The target is a beta-hexosaminidase bacterial type N-terminal domain-containing protein from Streptomyces.

Target sequence: MPAVAQEAQEPPPVTVPALTDWAPESGSYAFGADTRLVADSAVERRVAGTLADDLRAAGHGTVPVVRGGARTGDIVIDVRPGKASLGAEGYELHAGKRLSVTGATETGAFYGTRTLLQLLAQGDRVPAGRTVDVPRYQERGVGVCATAYEGLQGLGS

Starting minibinder sequence: QSYLTVEFTAGTVGELSAKALRVVLKALGVKPPREASKEDMARLLARMLENPRNRRRVAEQAARNLRGNGQVSLSRDGRIRMRVRQ

Folding the sequences together gives this model.
Amino acid sequence: MPAVAQEAQEPPPVTVPALTDWAPESGSYAFGADTRLVADSAVERRVAGTLADDLRAAGHGTVPVVRGGARTGDIVIDVRPGKASLGAEGYELHAGKRLSVTGATETGAFYGTRTLLQLLAQGDRVPAGRTVDVPRYQERGVGVCATAYEGLQGLGS
Amino acid sequence: QSYLTVEFTAGTVGELSAKALRVVLKALGVKPPREASKEDMARLLARMLENPRNRRRVAEQAARNLRGNGQVSLSRDGRIRMRVRQ
């Protein structure tokens, strides 16, 4: 029976659901007035647009969505179909000098932004580290504002 | 018309019902998953309220988010009172 030594280990940031594979790194990500959301493809911009709206509703002000290269402090939204291990709803979040949220699909990236909102709800700094979240089933509810769904092209109207 | 009225601090959030926690978190700009447990939501809310600067920011934003649909107040000792129209 192997014993796991857990003394002096930094706990993972608080999230719902709890992060199960947090890999801590030194330092922290800092959200601030110069923060931008970096998103290139149409799918990535849709996710970033919804995140920008939610950041405003959470009191973080207006965060522009931009294209192009990322710099220190940016939040990068990536949708990479080649990351098949993430599946239909999984995401990777990496907080360091900048923060990235990567899904294999729009849905996965969106779920990663939900985790990011929880982290930023606790303050402007996120402990540096990485996590990968691949859900066991596809029932992953999205907050109490589902009836106010906006910006999704597929709704028609 | 009915209102949900709650009063809490970072230390007493565990006394709130799951329904109250979701209403409070939504007003504070956070949308936990449908399956989120009461304990996890309470832990998240407590973390949001531990830092006085962050506590003030989220309470002020909740007041703006609830405009017309509720009220929020924050005392010096960190107690939040929230009244939300249902």

Every structure and binding outcome below comes from prediction, and none from measurement.

## Step 1: position 44

With binder leucine 44 changed to phenylalanine, predicted affinity is far lower than that of the start, which remains the working design. Leu44, in helix 2, rests against target Val14, Val16, Gln118 and Gln122. The ring keeps these partners and adds Thr15, but the binder shifts. Despite new contacts elsewhere, its Ala36 and Asp40 leave target Val16, and its Met48 leaves target Gln122. The site probably fits leucine too closely to take a ring without rearranging.

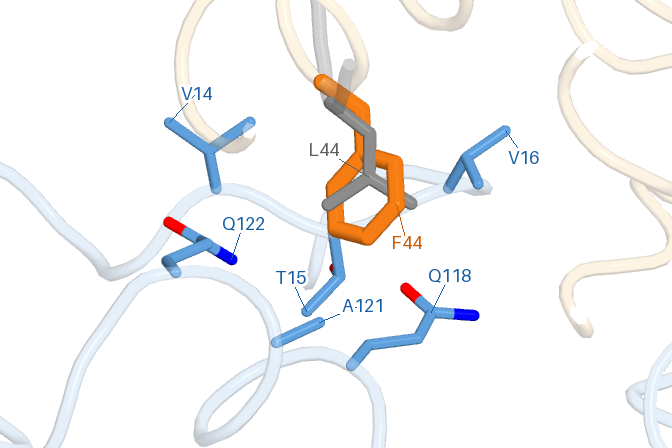
Leucine 44 (gray) to phenylalanine (orange), with target residues including Val14, Val16, Gln118 and Gln122 in blue. The close-ups each come from a single predicted structure, whose polar contacts are dashed; the text goes by what most predictions agree on, which may be fewer bonds.

## Step 2: position 35

The glutamate 35 to proline variant is expected to lose much of its affinity and is set aside. Binder Glu35 lies in a loop and has no lasting target contact, yet the variant cannot be placed reliably on the target. Contacts do not explain this, though proline may restrict the loop's backbone unfavorably.

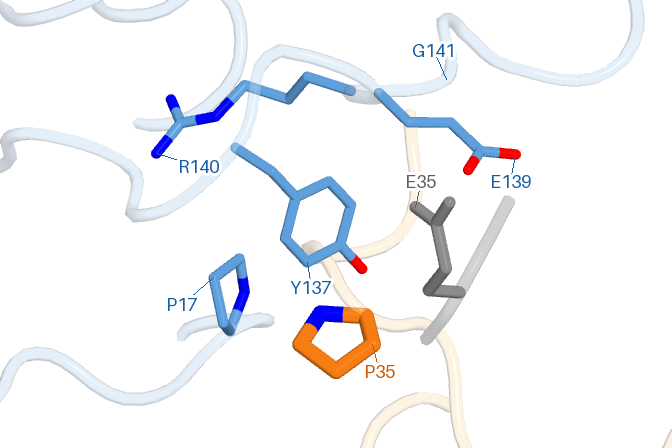
Glutamate 35 to proline, overlaid on the working design's pose, with target Pro17, Glu139 and Arg140.

## Step 3: position 54

Here asparagine 54 to serine is examined. Predicted binding is greatly diminished, so asparagine stays. Binder Asn54, in helix 3, hydrogen-bonds to the backbone of target Ala121 and lies against Gln122. Serine only grazes Gln122 and is probably too short to make the bond. Binder Arg57 also loses its bond to the target Ala58 backbone, and binder Gln61 its contact with target Ala57.

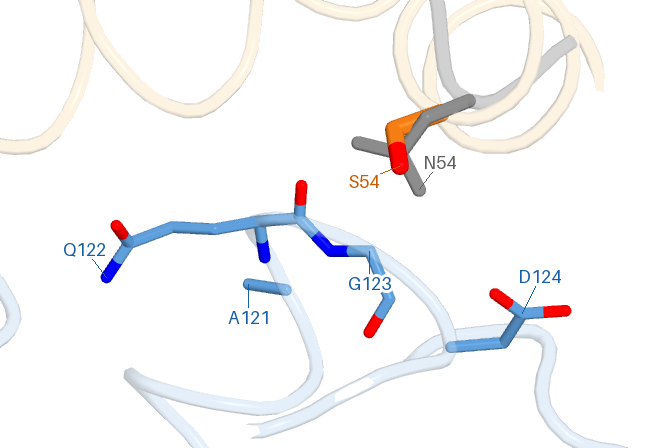
Asparagine 54 to serine, with target Ala121 and Gln122.

## Step 4: positions 43 and 44

Once arginine 43 is changed to glutamine and leucine 44 to histidine, the modelled interaction is severely undermined, and neither substitution is kept. Both helix 2 residues originally cover target Val14, with binder Leu44 also reaching target Val16, Gln118 and Gln122. The variant has no well-defined binding mode. A polar ring may suit this partly nonpolar surface poorly, but the two effects cannot be separated.

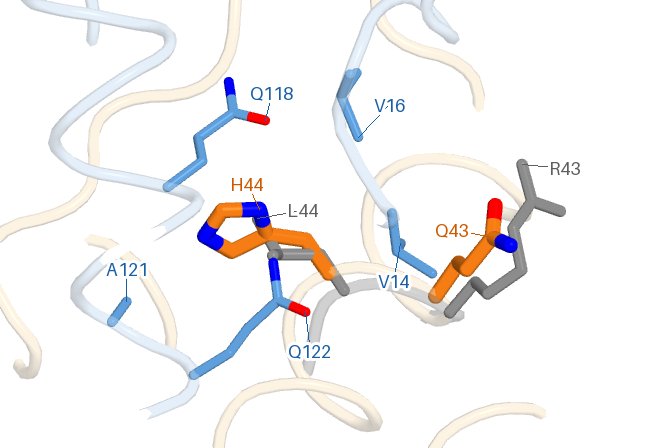
Arginine 43 to glutamine and leucine 44 to histidine, overlaid on the working design's pose, with target Val14, Val16 and Gln122.

## Step 5: positions 26 and 54

With lysine 26 changed to arginine and asparagine 54 to valine, computed affinity is far below that of the working design, and both are dropped. Binder Lys26, in helix 1, has no consistent target partner, and the variant's placement is uncertain. Valine cannot form the side-chain hydrogen bond to target Ala121. That explanation agrees with the serine result, although Arg26 may also contribute.

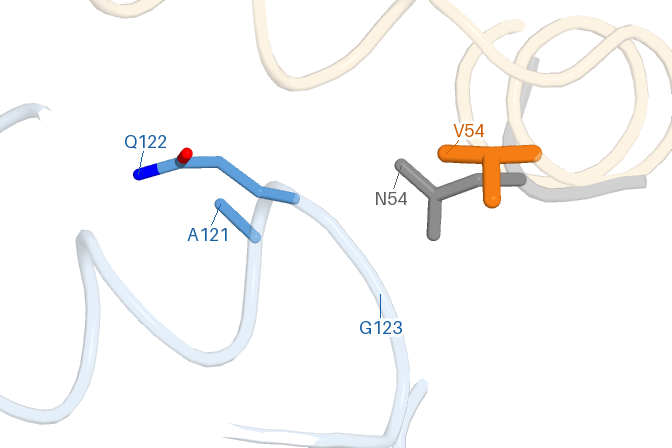
Asparagine 54 to valine, overlaid on the working design's pose, with target Ala121 and Gln122.

## Step 6: position 58

The valine 58 to phenylalanine variant is predicted to keep roughly the affinity of the working design and is not adopted. Binder Val58, in helix 3, only brushes target Ala121, whereas the ring packs against it. However, binder Asn54 and Arg57 lose their hydrogen bonds to the Ala121 backbone, which may cancel the benefit.

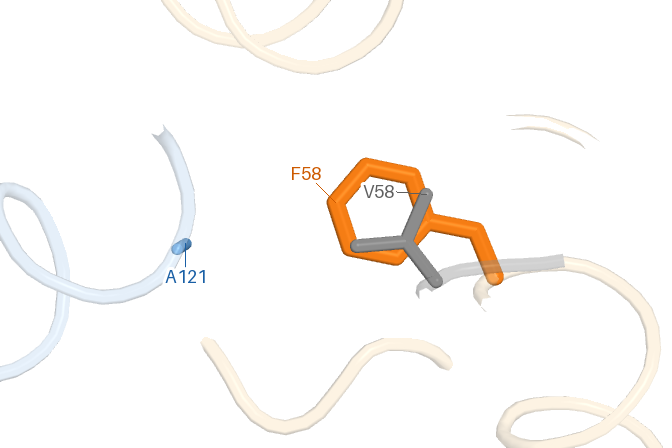
Valine 58 to phenylalanine, with target Ala121.

## Step 7: position 48

This step examines methionine 48 to asparagine. Modelled binding is sharply diminished, and methionine is retained. Binder Met48 extends from helix 2 onto target Ala121 and Gln122, while the variant finds no dependable position. A shorter, polar side chain probably cannot supply the same packing.

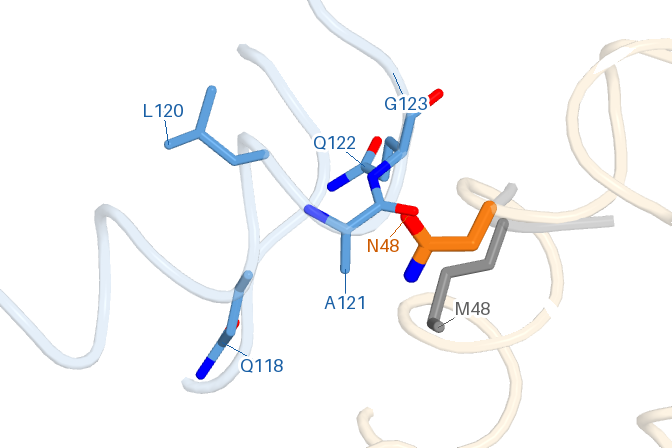
Methionine 48 to asparagine, overlaid on the working design's pose, with target Ala121 and Gln122.

## Step 8: position 57

Once arginine 57 is changed to asparagine, the predicted interaction is greatly weakened, so arginine stays. From helix 3, binder Arg57 hydrogen-bonds to the backbones of target Ala58 and Ala121, bridging separate helices. The variant's orientation is unresolved, plausibly because asparagine lacks the reach and the broad donor group needed to span these carbonyls.

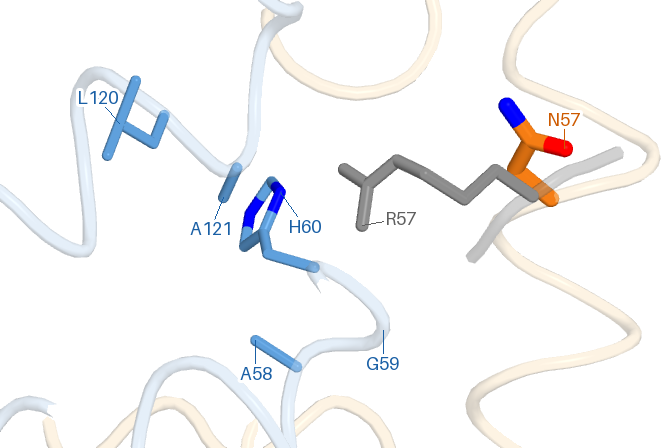
Arginine 57 to asparagine, overlaid on the working design's pose, with target Ala58, His60 and Ala121.

## Step 9: position 40

For aspartate 40 to histidine, predicted affinity is far lower than that of the working design, which stands. Binder Asp40, in helix 2, sits against target Val16, and no reliable complex emerges with histidine. Aspartate makes no salt bridge to the target, so the ring's bulk or a disturbance within the binder may be responsible.

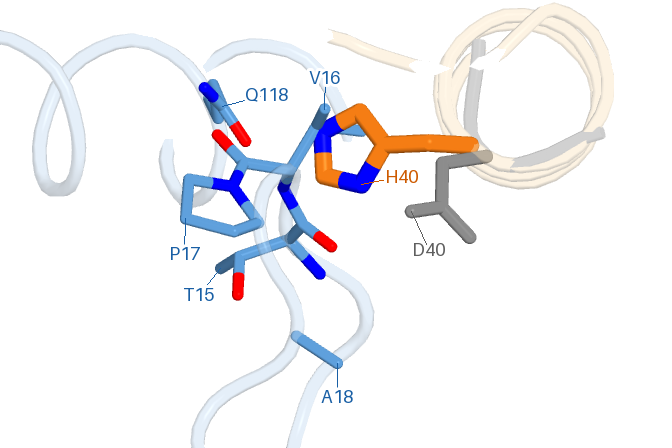
Aspartate 40 to histidine, overlaid on the working design's pose, with target Val16 and Pro17.

## Step 10: position 32

The proline 32 to valine variant is expected to gain affinity and becomes the working design. Binder Pro32, in the loop before helix 2, has no persistent target contact, whereas valine lightly touches target Val16, Gln118 and Tyr149. The binder shifts, and its Ala36 leaves target Val16. Replacing proline frees the backbone and supplies an amide hydrogen, which may matter more than these faint contacts.

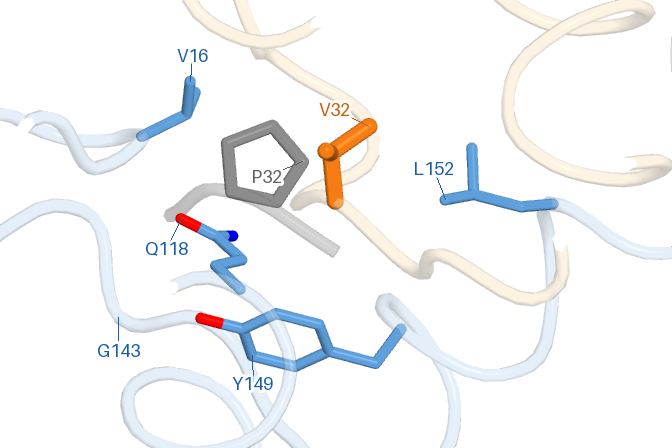
Proline 32 to valine, with target Val16, Gln118 and Tyr149.

## Step 11: position 28

Here leucine 28 to phenylalanine is examined. Predicted binding is greatly enhanced, and the substitution joins Val32 in the working design. At this helix 1 position, either side chain only skims target Ala57 and Ala58, and binder Gln61 loses a hydrogen bond to the target Ala57 backbone. The contacts do not account for the gain; the ring may improve packing within the binder.

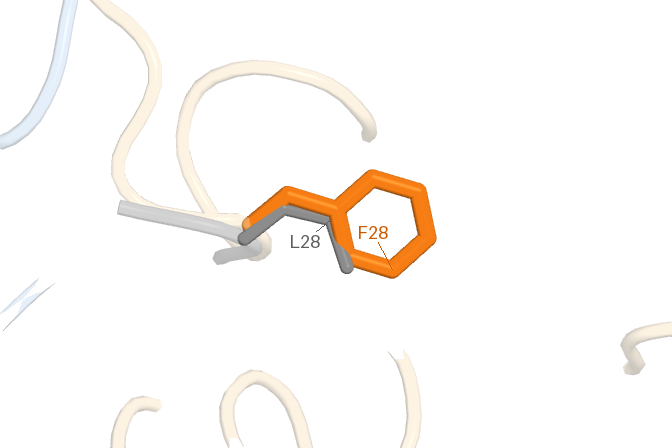
Leucine 28 to phenylalanine, with no target residue near enough to show.

## Step 12: position 44

Once leucine 44 is changed to threonine, the computed interaction is severely undermined, and leucine is kept. Binder Leu44 now contacts target Val16, Gln118 and Gln122, whereas the variant cannot be positioned with confidence. Threonine is smaller, more polar and less suited to a helix. Taken with the phenylalanine result, this suggests a need for a medium-sized aliphatic side chain.

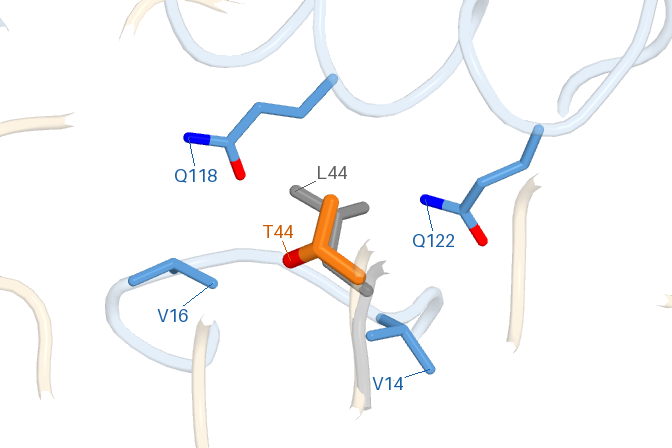
Leucine 44 to threonine, overlaid on the working design's pose, with target Val16, Gln118 and Gln122.

## Step 13: position 33

The proline 33 to tyrosine variant's modelled affinity is lower than that of the working design, so proline remains. In the binder loop, Pro33 nestles against target Val16 and Tyr149. Tyrosine instead meets target Pro17, Arg140 and Val144. These contacts apparently do not make up for proline's compact fit or its restraint on the backbone.

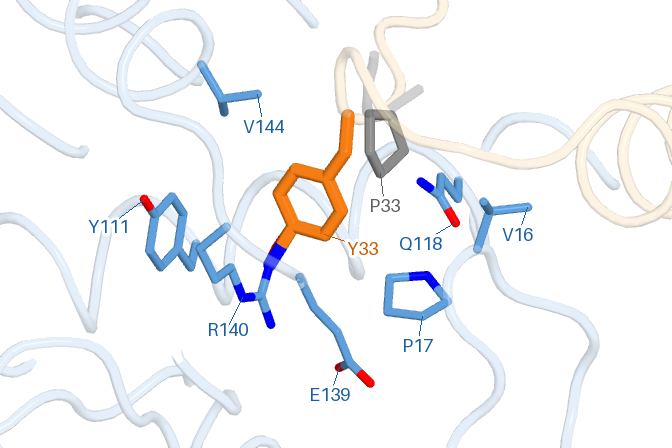
Proline 33 to tyrosine, with target Val16, Pro17, Arg140 and Val144.

## Step 14: position 34

The arginine 34 to methionine variant is predicted to keep about the same affinity and is not carried forward. Binder Arg34, in the same loop, lies against target Glu150, while methionine makes only marginal contact with target Tyr149. Neither arginine's charge nor its packing seems essential here.

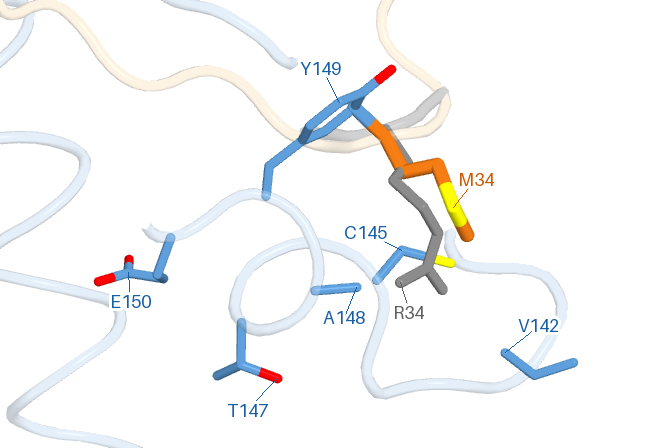
Arginine 34 to methionine, with target Tyr149 and Glu150.

## Step 15: positions 31 and 69

Lysine 31 to proline and asparagine 69 to glycine are examined together. Predicted binding is enhanced, and both loop substitutions enter the working design. Binder Lys31 forms a salt bridge with target Asp54 but lies near the like charge of target Arg114. Proline gives up the bridge, packs against target Arg114 and Leu117, and keeps the hydrogen bond from its backbone to target Gln118. Binder Val30 also gains contact with target Gln118 and Ala121.

Neither residue at binder position 69 steadily touches the target. Reduced repulsion and better packing at position 31 are therefore a plausible cause, but neither substitution is tested alone.

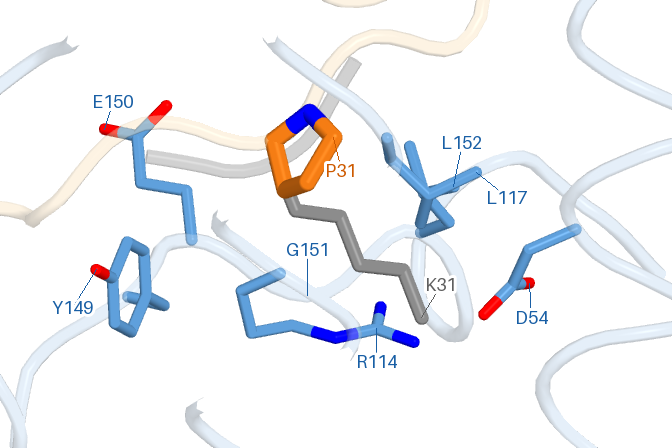
Lysine 31 to proline, with target Asp54, Arg114 and Leu117.

## Step 16: position 34

Once arginine 34 is changed to histidine, the predicted interaction is roughly preserved, and the working design is unchanged. The backbone of binder Arg34 now hydrogen-bonds to that of target Ala148. Histidine keeps this bond and adds packing against target Ala148 and Glu150. As with methionine, side-chain identity appears to matter little.

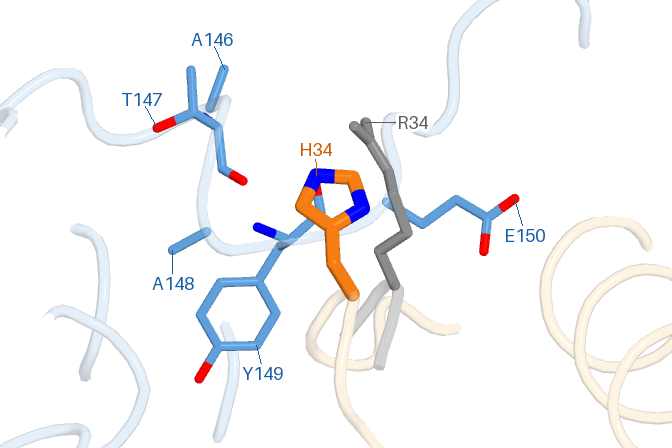
Arginine 34 to histidine, with target Ala148 and Glu150.

## The final design

The best design overall carries leucine 28 to phenylalanine, lysine 31 to proline, proline 32 to valine and asparagine 69 to glycine. It is predicted to bind far better than the start, through a confidently modelled interface.

Final sequence: QSYLTVEFTAGTVGELSAKALRVVLKAFGVPVPREASKEDMARLLARMLENPRNRRRVAEQAARNLRGGGQVSLSRDGRIRMRVRQ

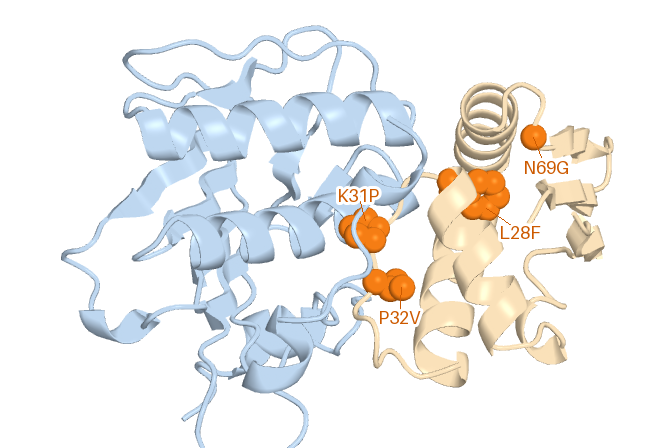
The final complex, with the target pale blue, the binder pale orange and side chains that differ from the start as orange spheres.

## What the predictions favor

The predictions favor a binder whose helix 2 packs across target Val14, Val16, Gln118, Ala121 and Gln122. Binder Leu44 and Met48 supply nonpolar side chains, flanked by Asp40, Arg43 and Arg47. Helix 3 needs hydrogen-bond donors that reach the target's backbone, notably asparagine at 54 and arginine at 57. Binder Gln61 and Asn65 bond similarly but are not varied.

In the binder loop, compact nonpolar residues are favored at 31 to 33. The backbones of binder Val32 and Arg34 pair with those of target Glu150 and Ala148, respectively, and position 34 tolerates methionine or histidine. Phenylalanine is strongly preferred to leucine at 28 despite little target contact.

The binder substitutions to avoid are shorter side chains at 54 and 57, small polar ones at 44 and 48, aromatic rings at 33, 40 and 44, and proline at 35. Added packing brings no predicted gain in this series when it costs the hydrogen bonds to target Ala121.